# Editing a minibinder against a DUF4258 protein

The starting design was a 66-residue minibinder with three helices, modelled against a DUF4258 domain-containing protein from an Oligoflexia bacterium. Nothing here was measured: the structures were predicted, and each outcome reflects how a model rated that candidate's interface.

Target sequence: MTTFLKIRRDLRRGHFKLTIHARERMDDRSIFEGDIINVGLSCFDQFYSKKHESYNFTGYALDERVVTVACDYDNETLIITMFLEGD

Starting design: NSLSPADRALLEVYLQRARALAKLWAEGKISEEELDRNEMVPPKSMSELGFREFNRQLDEILEAAQ

Co-folded model of the target and the binder:
């Protein structure tokens, strides 16, 4: 299974860790882990950012905000940060 | 279900593509890099309900292919 697909599965199953920066971004935006899971469930776009060396996934938070989650992968999924549409 | 006719038509095409790619990958005929280039994502024109159904069926396809 590809790295993109492994991370998408981890997101929708809640099998991920968060960096300190990611937790701060979630607090600032009122984003919870359930929202990240929903991004995995509703994922409709993905890309690799060479500049940031991250796997990015776009879907919906539970309140229907469009969220892009930036991830690293090393045998486990690590959420580095996230962006709202319009950030 | 509550999917629109447009969503159902798109799901049929894109899931058929996903099944074919997953089979080739499981058989070792294409690499993970080749699979990633074909993007296992639904078309952006689908509703959120369509995205959820695509991802639900994709999980089944990938589990069956492993």
């Amino acid at each position: 299974m590809t790295t993109f697909l492994k991370i998408r599965r981890d997101l929708r199953r809640g099998h991920f860790k968060l960096t300190i920066h990611a937790r701060e971004r979630m607090d600032d935006r009122s984003i919870f882990e359930g929202d990240i899971i929903n991004v995995g469930l509703s994922c409709f776009d993905q890309f690799y950012s060479k500049k940031h060396e991250s796997y990015n996934f776009t879907g919906y938070a539970l309140d229907e905000r469009v969220v892009t989650v930036a991830c690293d992968y090393d045998n486990e999924t690590l959420i580095i940060t996230m962006f709202l549409e319009g950030d | 279900n509550s999917l629109s006719p447009a969503d159902r038509a798109l799901l049929e095409v894109y899931l058929q593509r996903a099944r074919a790619l997953a089979k080739l990958w499981a058989e070792g005929k294409i690499s993970e890099e080749e699979l990633d280039r074909n993007e296992m994502v639904p078309p952006k024109s689908m509703s959120e309900l369509g995205f959820r159904e695509f991802n639900r069926q994709l999980d089944e396809i990938l589990e069956a292919a492993q």

The binder's first two helices met the target's N-terminus, with Trp25 against target Met1 and Glu32, Leu35 and Asp36 gathered around target Thr2. The following loop ran along the target strand carrying Phe44, Asp45 and Gln46. The third helix laid Glu48, Phe51 and Arg52 around target Ser42, while its Asp59 paired with target Arg12.

## Phenylalanine 51 to tryptophan

Changing phenylalanine 51 to tryptophan in the third helix gave a candidate that ranked worse than the start. The original ring rested on target Ser42, Phe44 and Tyr60. A larger ring may have fitted awkwardly in this design, but the model could not place the candidate reliably.

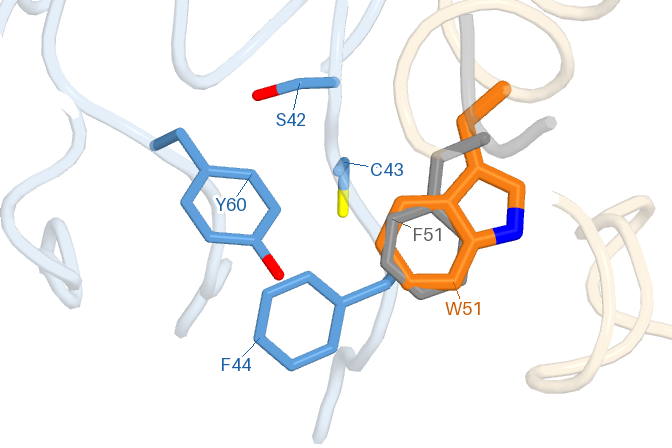
Binder phenylalanine 51 (gray) to tryptophan (orange), with target Ser42, Phe44 and Tyr60 in blue. Throughout, dashed lines are the polar contacts of just the one model drawn; some don't hold up in repeat predictions, and the text doesn't count them.

## Asparagine 55 to phenylalanine

Editing asparagine 55 to phenylalanine left the ranking about level. This third-helix amide had hydrogen-bonded to target Arg8 and the backbone of target Leu41 and Cys43. A phenyl ring cannot make those bonds, and with the new pose uncertain, the tolerance went unexplained. The edit was not kept.

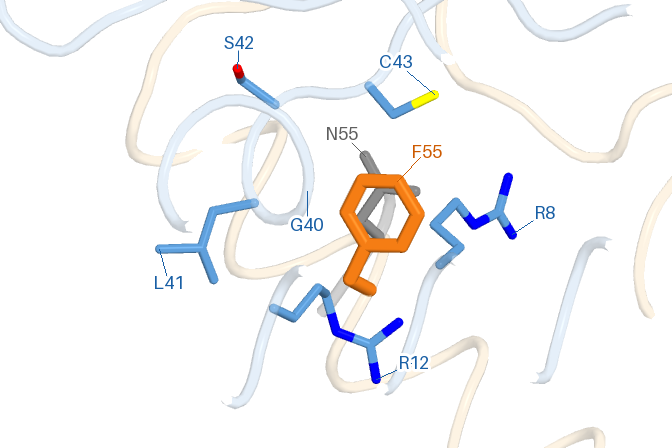
Asparagine 55 to phenylalanine, near target Arg8, Leu41 and Cys43.

## Glutamate 48 to tryptophan, leucine 58 to methionine, aspartate 59 to glutamate

Three third-helix edits, glutamate 48 to tryptophan, leucine 58 to methionine and aspartate 59 to glutamate, made binding less likely, by the model. Binder Glu48 had lain against target Ser42 and Tyr60, close to the like charge of target Glu64. Binder Leu58 had grazed target Leu5 and Arg8, and the aspartate had paired with target Arg12. No dependable structure emerged, and the edits could not be judged separately.

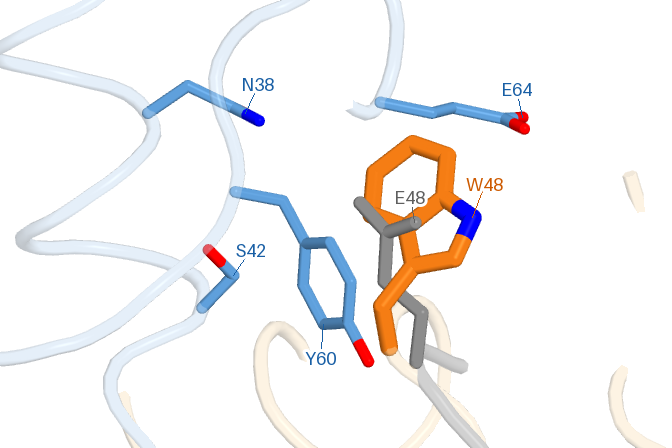
Glutamate 48 to tryptophan, beside target Ser42, Tyr60 and Glu64.

## Aspartate 36 to tyrosine, glutamate 48 to tryptophan

Combining aspartate 36 to tyrosine with glutamate 48 to tryptophan ranked worse. The second-helix aspartate had hydrogen-bonded to target Thr2 and touched target Phe4. Removing the glutamate might have eased repulsion from target Glu64, but the pair brought no net benefit, and its placement was unclear.

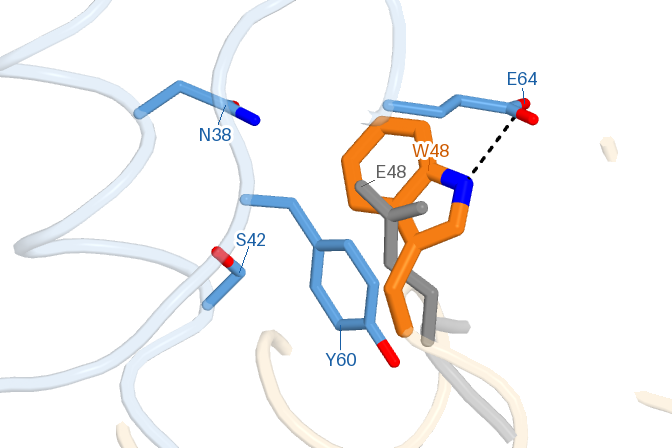
Glutamate 48 to tryptophan, with target Asn38, Ser42, Tyr60 and Glu64.

## Aspartate 59 to serine

With aspartate 59 changed to serine, the model judged binding less likely. Neutral serine cannot form the salt bridge to target Arg12, a plausible cause, though there was no trustworthy pose to confirm it.

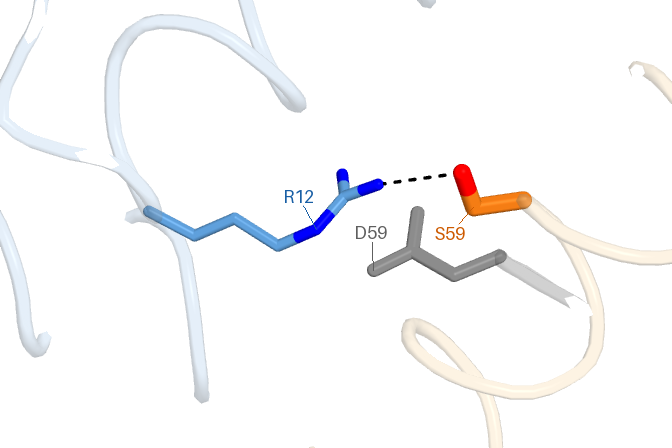
Aspartate 59 to serine, next to target Arg12.

## Aspartate 36 to isoleucine

The candidate changing aspartate 36 to isoleucine ranked worse. A branched hydrocarbon cannot accept a hydrogen bond from target Thr2, which may explain the drop. The new contacts could not be established.

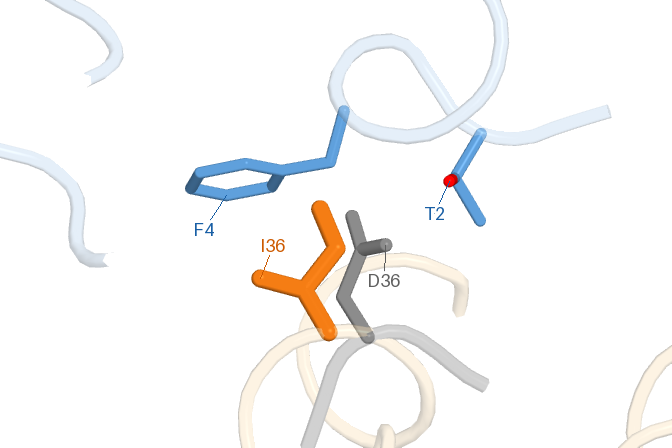
Aspartate 36 to isoleucine, beside target Thr2 and Phe4.

## Leucine 35 to tyrosine

Changing leucine 35 to tyrosine in the second helix made the design far more likely to bind, by the model. Leucine had touched only target Thr2, whereas the longer aromatic side chain also reached target Leu5, probably covering that nonpolar surface better.

Elsewhere, binder Glu32 gained hydrogen bonds to target Thr3, and binder Glu39 formed a salt bridge with target Arg8. Some contacts lapsed, including the bridge from binder Lys44 to target Asp45. This became the best design so far, and Tyr35 was carried forward.

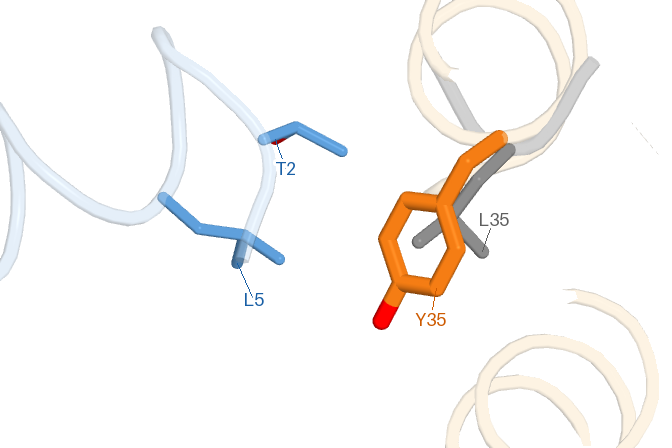
Leucine 35 to tyrosine, with target Thr2 and Leu5.

## Phenylalanine 51 to tryptophan, with Tyr35

On the new background, phenylalanine 51 to tryptophan ranked far worse. Either ring contacted target Ser42 and Phe44, but the binder shifted. Its Tyr35 left target Thr2, and its Glu32 traded bonds to target Thr3 for one to the Thr2 backbone. The added bulk seemed to disturb distant parts of this interface.

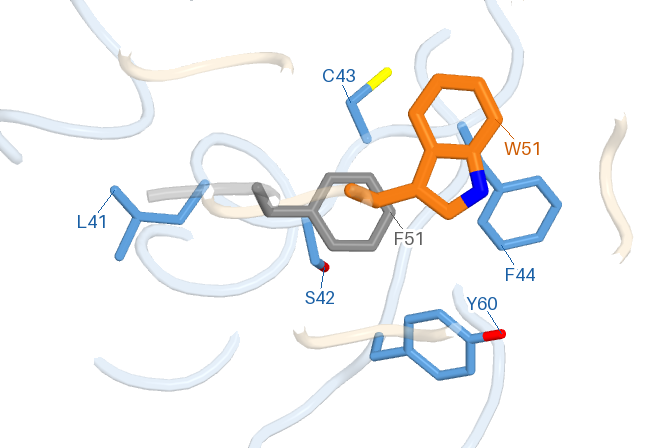
Phenylalanine 51 to tryptophan, among target Leu41, Ser42, Phe44 and Tyr60.

## Tyrosine 35 to arginine, asparagine 55 to serine, aspartate 59 to glycine

Together, tyrosine 35 to arginine, asparagine 55 to serine and aspartate 59 to glycine made predicted binding far less likely. The tyrosine had covered target Thr2 and Leu5, the asparagine had bonded to the target's Leu41 backbone, and the aspartate had bridged target Arg12 and Arg13. Any of these could have mattered, as could glycine's tendency to loosen helices. The model found no convincing arrangement.

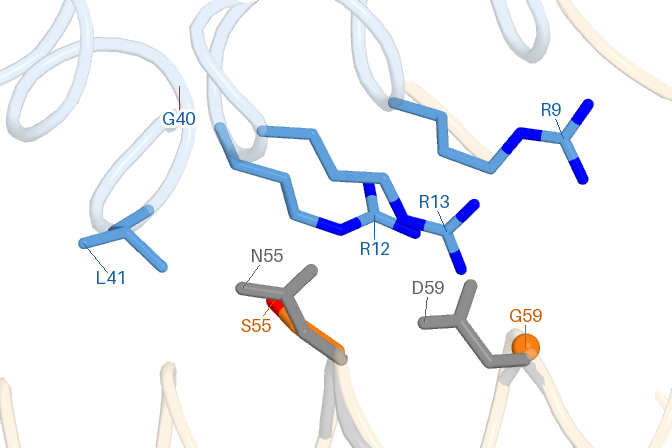
Asparagine 55 to serine and aspartate 59 to glycine, overlaid on the earlier design's pose near target Arg12, Arg13 and Leu41.

## Aspartate 59 to phenylalanine

Editing aspartate 59 to phenylalanine ranked worse than the best design so far. The ring lay against target Leu5, Arg8, Arg9 and Arg12, but the salt bridges to target Arg12 and Arg13 were gone. Other contacts also rearranged, yet the result suggested that this arginine-rich helix favored a negative charge over extra packing.

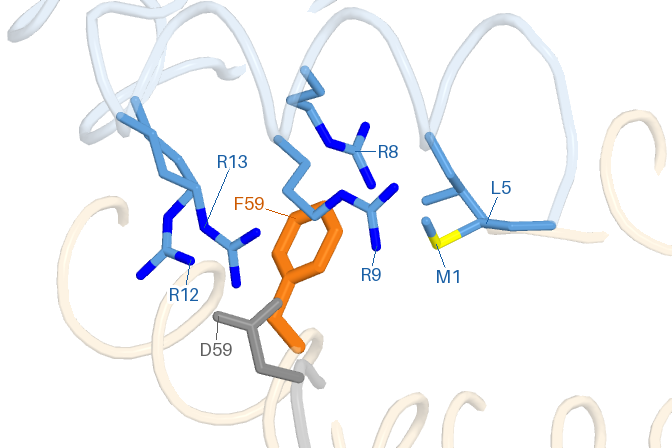
Aspartate 59 to phenylalanine, among target Leu5, Arg8, Arg9, Arg12 and Arg13.

## Aspartate 36 to alanine

The model rated binding far less likely after the edit of aspartate 36 to alanine. A methyl group cannot hydrogen-bond to target Thr2 and offers target Phe4 little surface. The pose was unresolved, but the outcome echoed the isoleucine candidate.

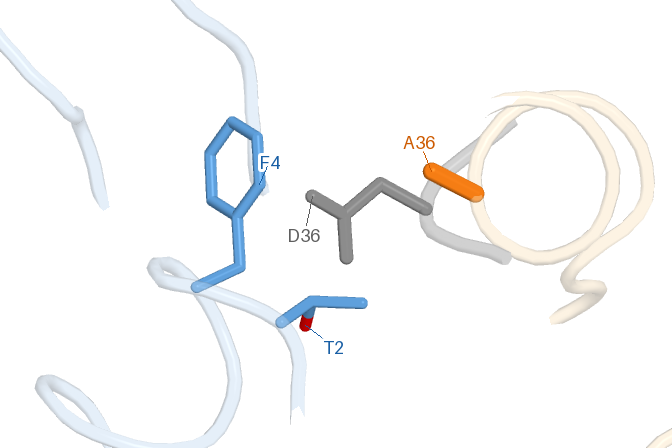
Aspartate 36 to alanine, near target Thr2 and Phe4.

## Glutamate 32 to alanine, lysine 44 to methionine

Pairing glutamate 32 to alanine with lysine 44 to methionine ranked far worse. The glutamate had bonded to target Thr3, while the loop lysine had leaned on target Phe44 and Tyr60, its backbone bonding to the latter. Both edits removed a charge, but neither was tested alone, and the predicted complex was too uncertain to interpret.

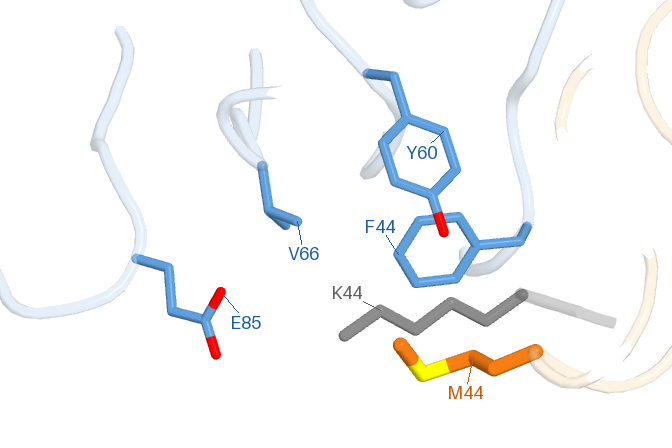
Lysine 44 to methionine, with target Phe44, Tyr60, Val66 and Glu85.

## Glutamate 32 to valine, asparagine 55 to arginine

Changing glutamate 32 to valine and asparagine 55 to arginine left the candidate far less likely to bind, by the model. Valine removed a polar group near target Thr2 and Thr3. Arginine put positive charge where the asparagine had touched target Arg12, inviting repulsion. Without a reliable pose, both explanations remained guesses.

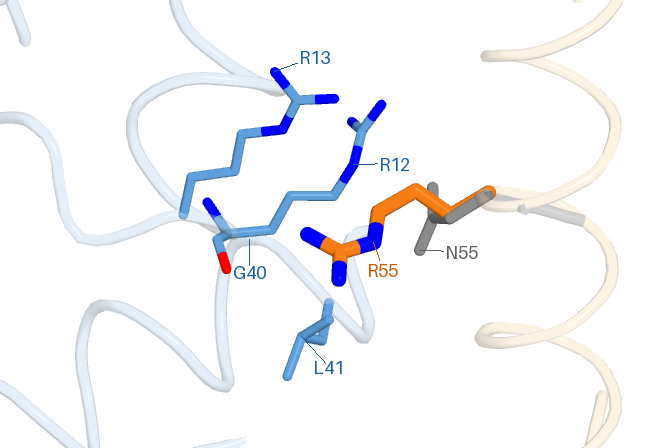
Asparagine 55 to arginine, overlaid on the earlier design's pose beside target Arg12, Arg13 and Leu41.

## Tryptophan 25 to tyrosine, glutamate 32 to aspartate, valine 41 to tryptophan

The candidate combining tryptophan 25 to tyrosine, glutamate 32 to aspartate and valine 41 to tryptophan ranked far better. In the first helix, tryptophan had only brushed target Met1; tyrosine settled against target Met1 and Thr2 and hydrogen-bonded to the latter's backbone. The shorter Asp32 of the binder kept contact with target Thr2 but lost the bonds to target Thr3, so those appeared dispensable here.

In the loop, valine had touched target Arg8 and Phe44, and the broad tryptophan ring extended that coverage to target Cys43, Asp45 and Gln46. No single edit could be credited, and all three were carried forward.

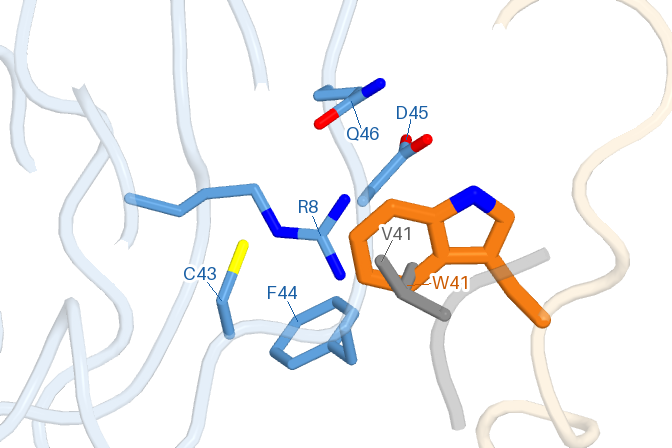
Valine 41 to tryptophan, with target Arg8, Cys43, Phe44, Asp45 and Gln46.

## Phenylalanine 51 to tryptophan, with Tyr25, Asp32 and Trp41

In this setting, phenylalanine 51 to tryptophan made little difference to the ranking. Both rings rested on target Ser42 and Phe44, and the best design so far kept its phenylalanine.

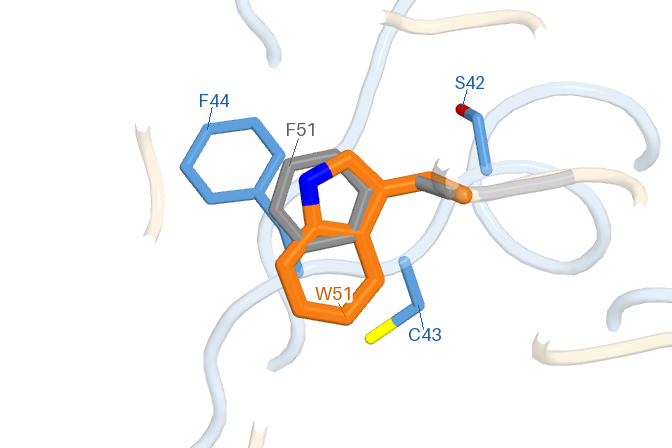
Phenylalanine 51 to tryptophan, beside target Ser42, Cys43 and Phe44.

## Alanine 20 to glutamate, phenylalanine 51 to tryptophan

Alanine 20 to glutamate together with phenylalanine 51 to tryptophan ranked better, and both edits were kept. The ring still met target Ser42 and Phe44, while position 20, in the binder's first helix, made no consistent target contact before or after. Since tryptophan alone had been neutral, the gain pointed to the glutamate, at least in this pairing. The contacts did not explain why.

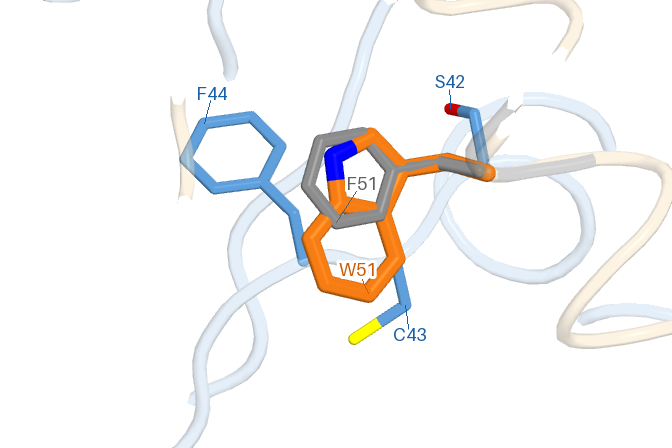
Phenylalanine 51 to tryptophan, near target Ser42, Cys43 and Phe44.

## The resulting design

That candidate was the best overall, ranking far better than the start with a confidently predicted interface. It carried Glu20, Tyr25, Asp32, Tyr35, Trp41 and Trp51.

Final design: NSLSPADRALLEVYLQRARELAKLYAEGKISDEEYDRNEMWPPKSMSELGWREFNRQLDEILEAAQ

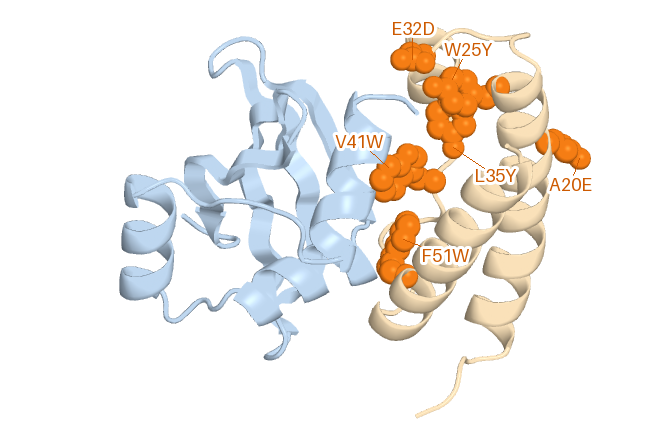
The whole final complex, with the target pale blue, the binder pale orange and side chains that differ from the start as orange spheres.

## What this target wants from a binder

At the target's N-terminus, the predictions favored tyrosine at binder position 35, spanning target Thr2 and Leu5, and aspartate at 36, bonded to that threonine. As a group, they also favored binder Tyr25 and Asp32 nearby and a broad aromatic at 41, lying between target Arg8 and the strand around target Phe44.

The target's arginines were met by acids: binder Glu39 at target Arg8, and binder Asp59 and Glu63 around target Arg12 and Arg13. Binder Arg52 and Asn55 added hydrogen bonds to target Asn38 and the nearby backbone, although the asparagine was replaceable in the starting design. An aromatic at binder position 51 covered target Ser42 and Phe44. Tryptophan there depended on context, and was part of a gain only alongside binder Glu20.

The predictions argued against replacing binder Asp36 with nonpolar side chains, neutralizing binder Asp59, or assuming that a larger ring would help simply because it offered more surface.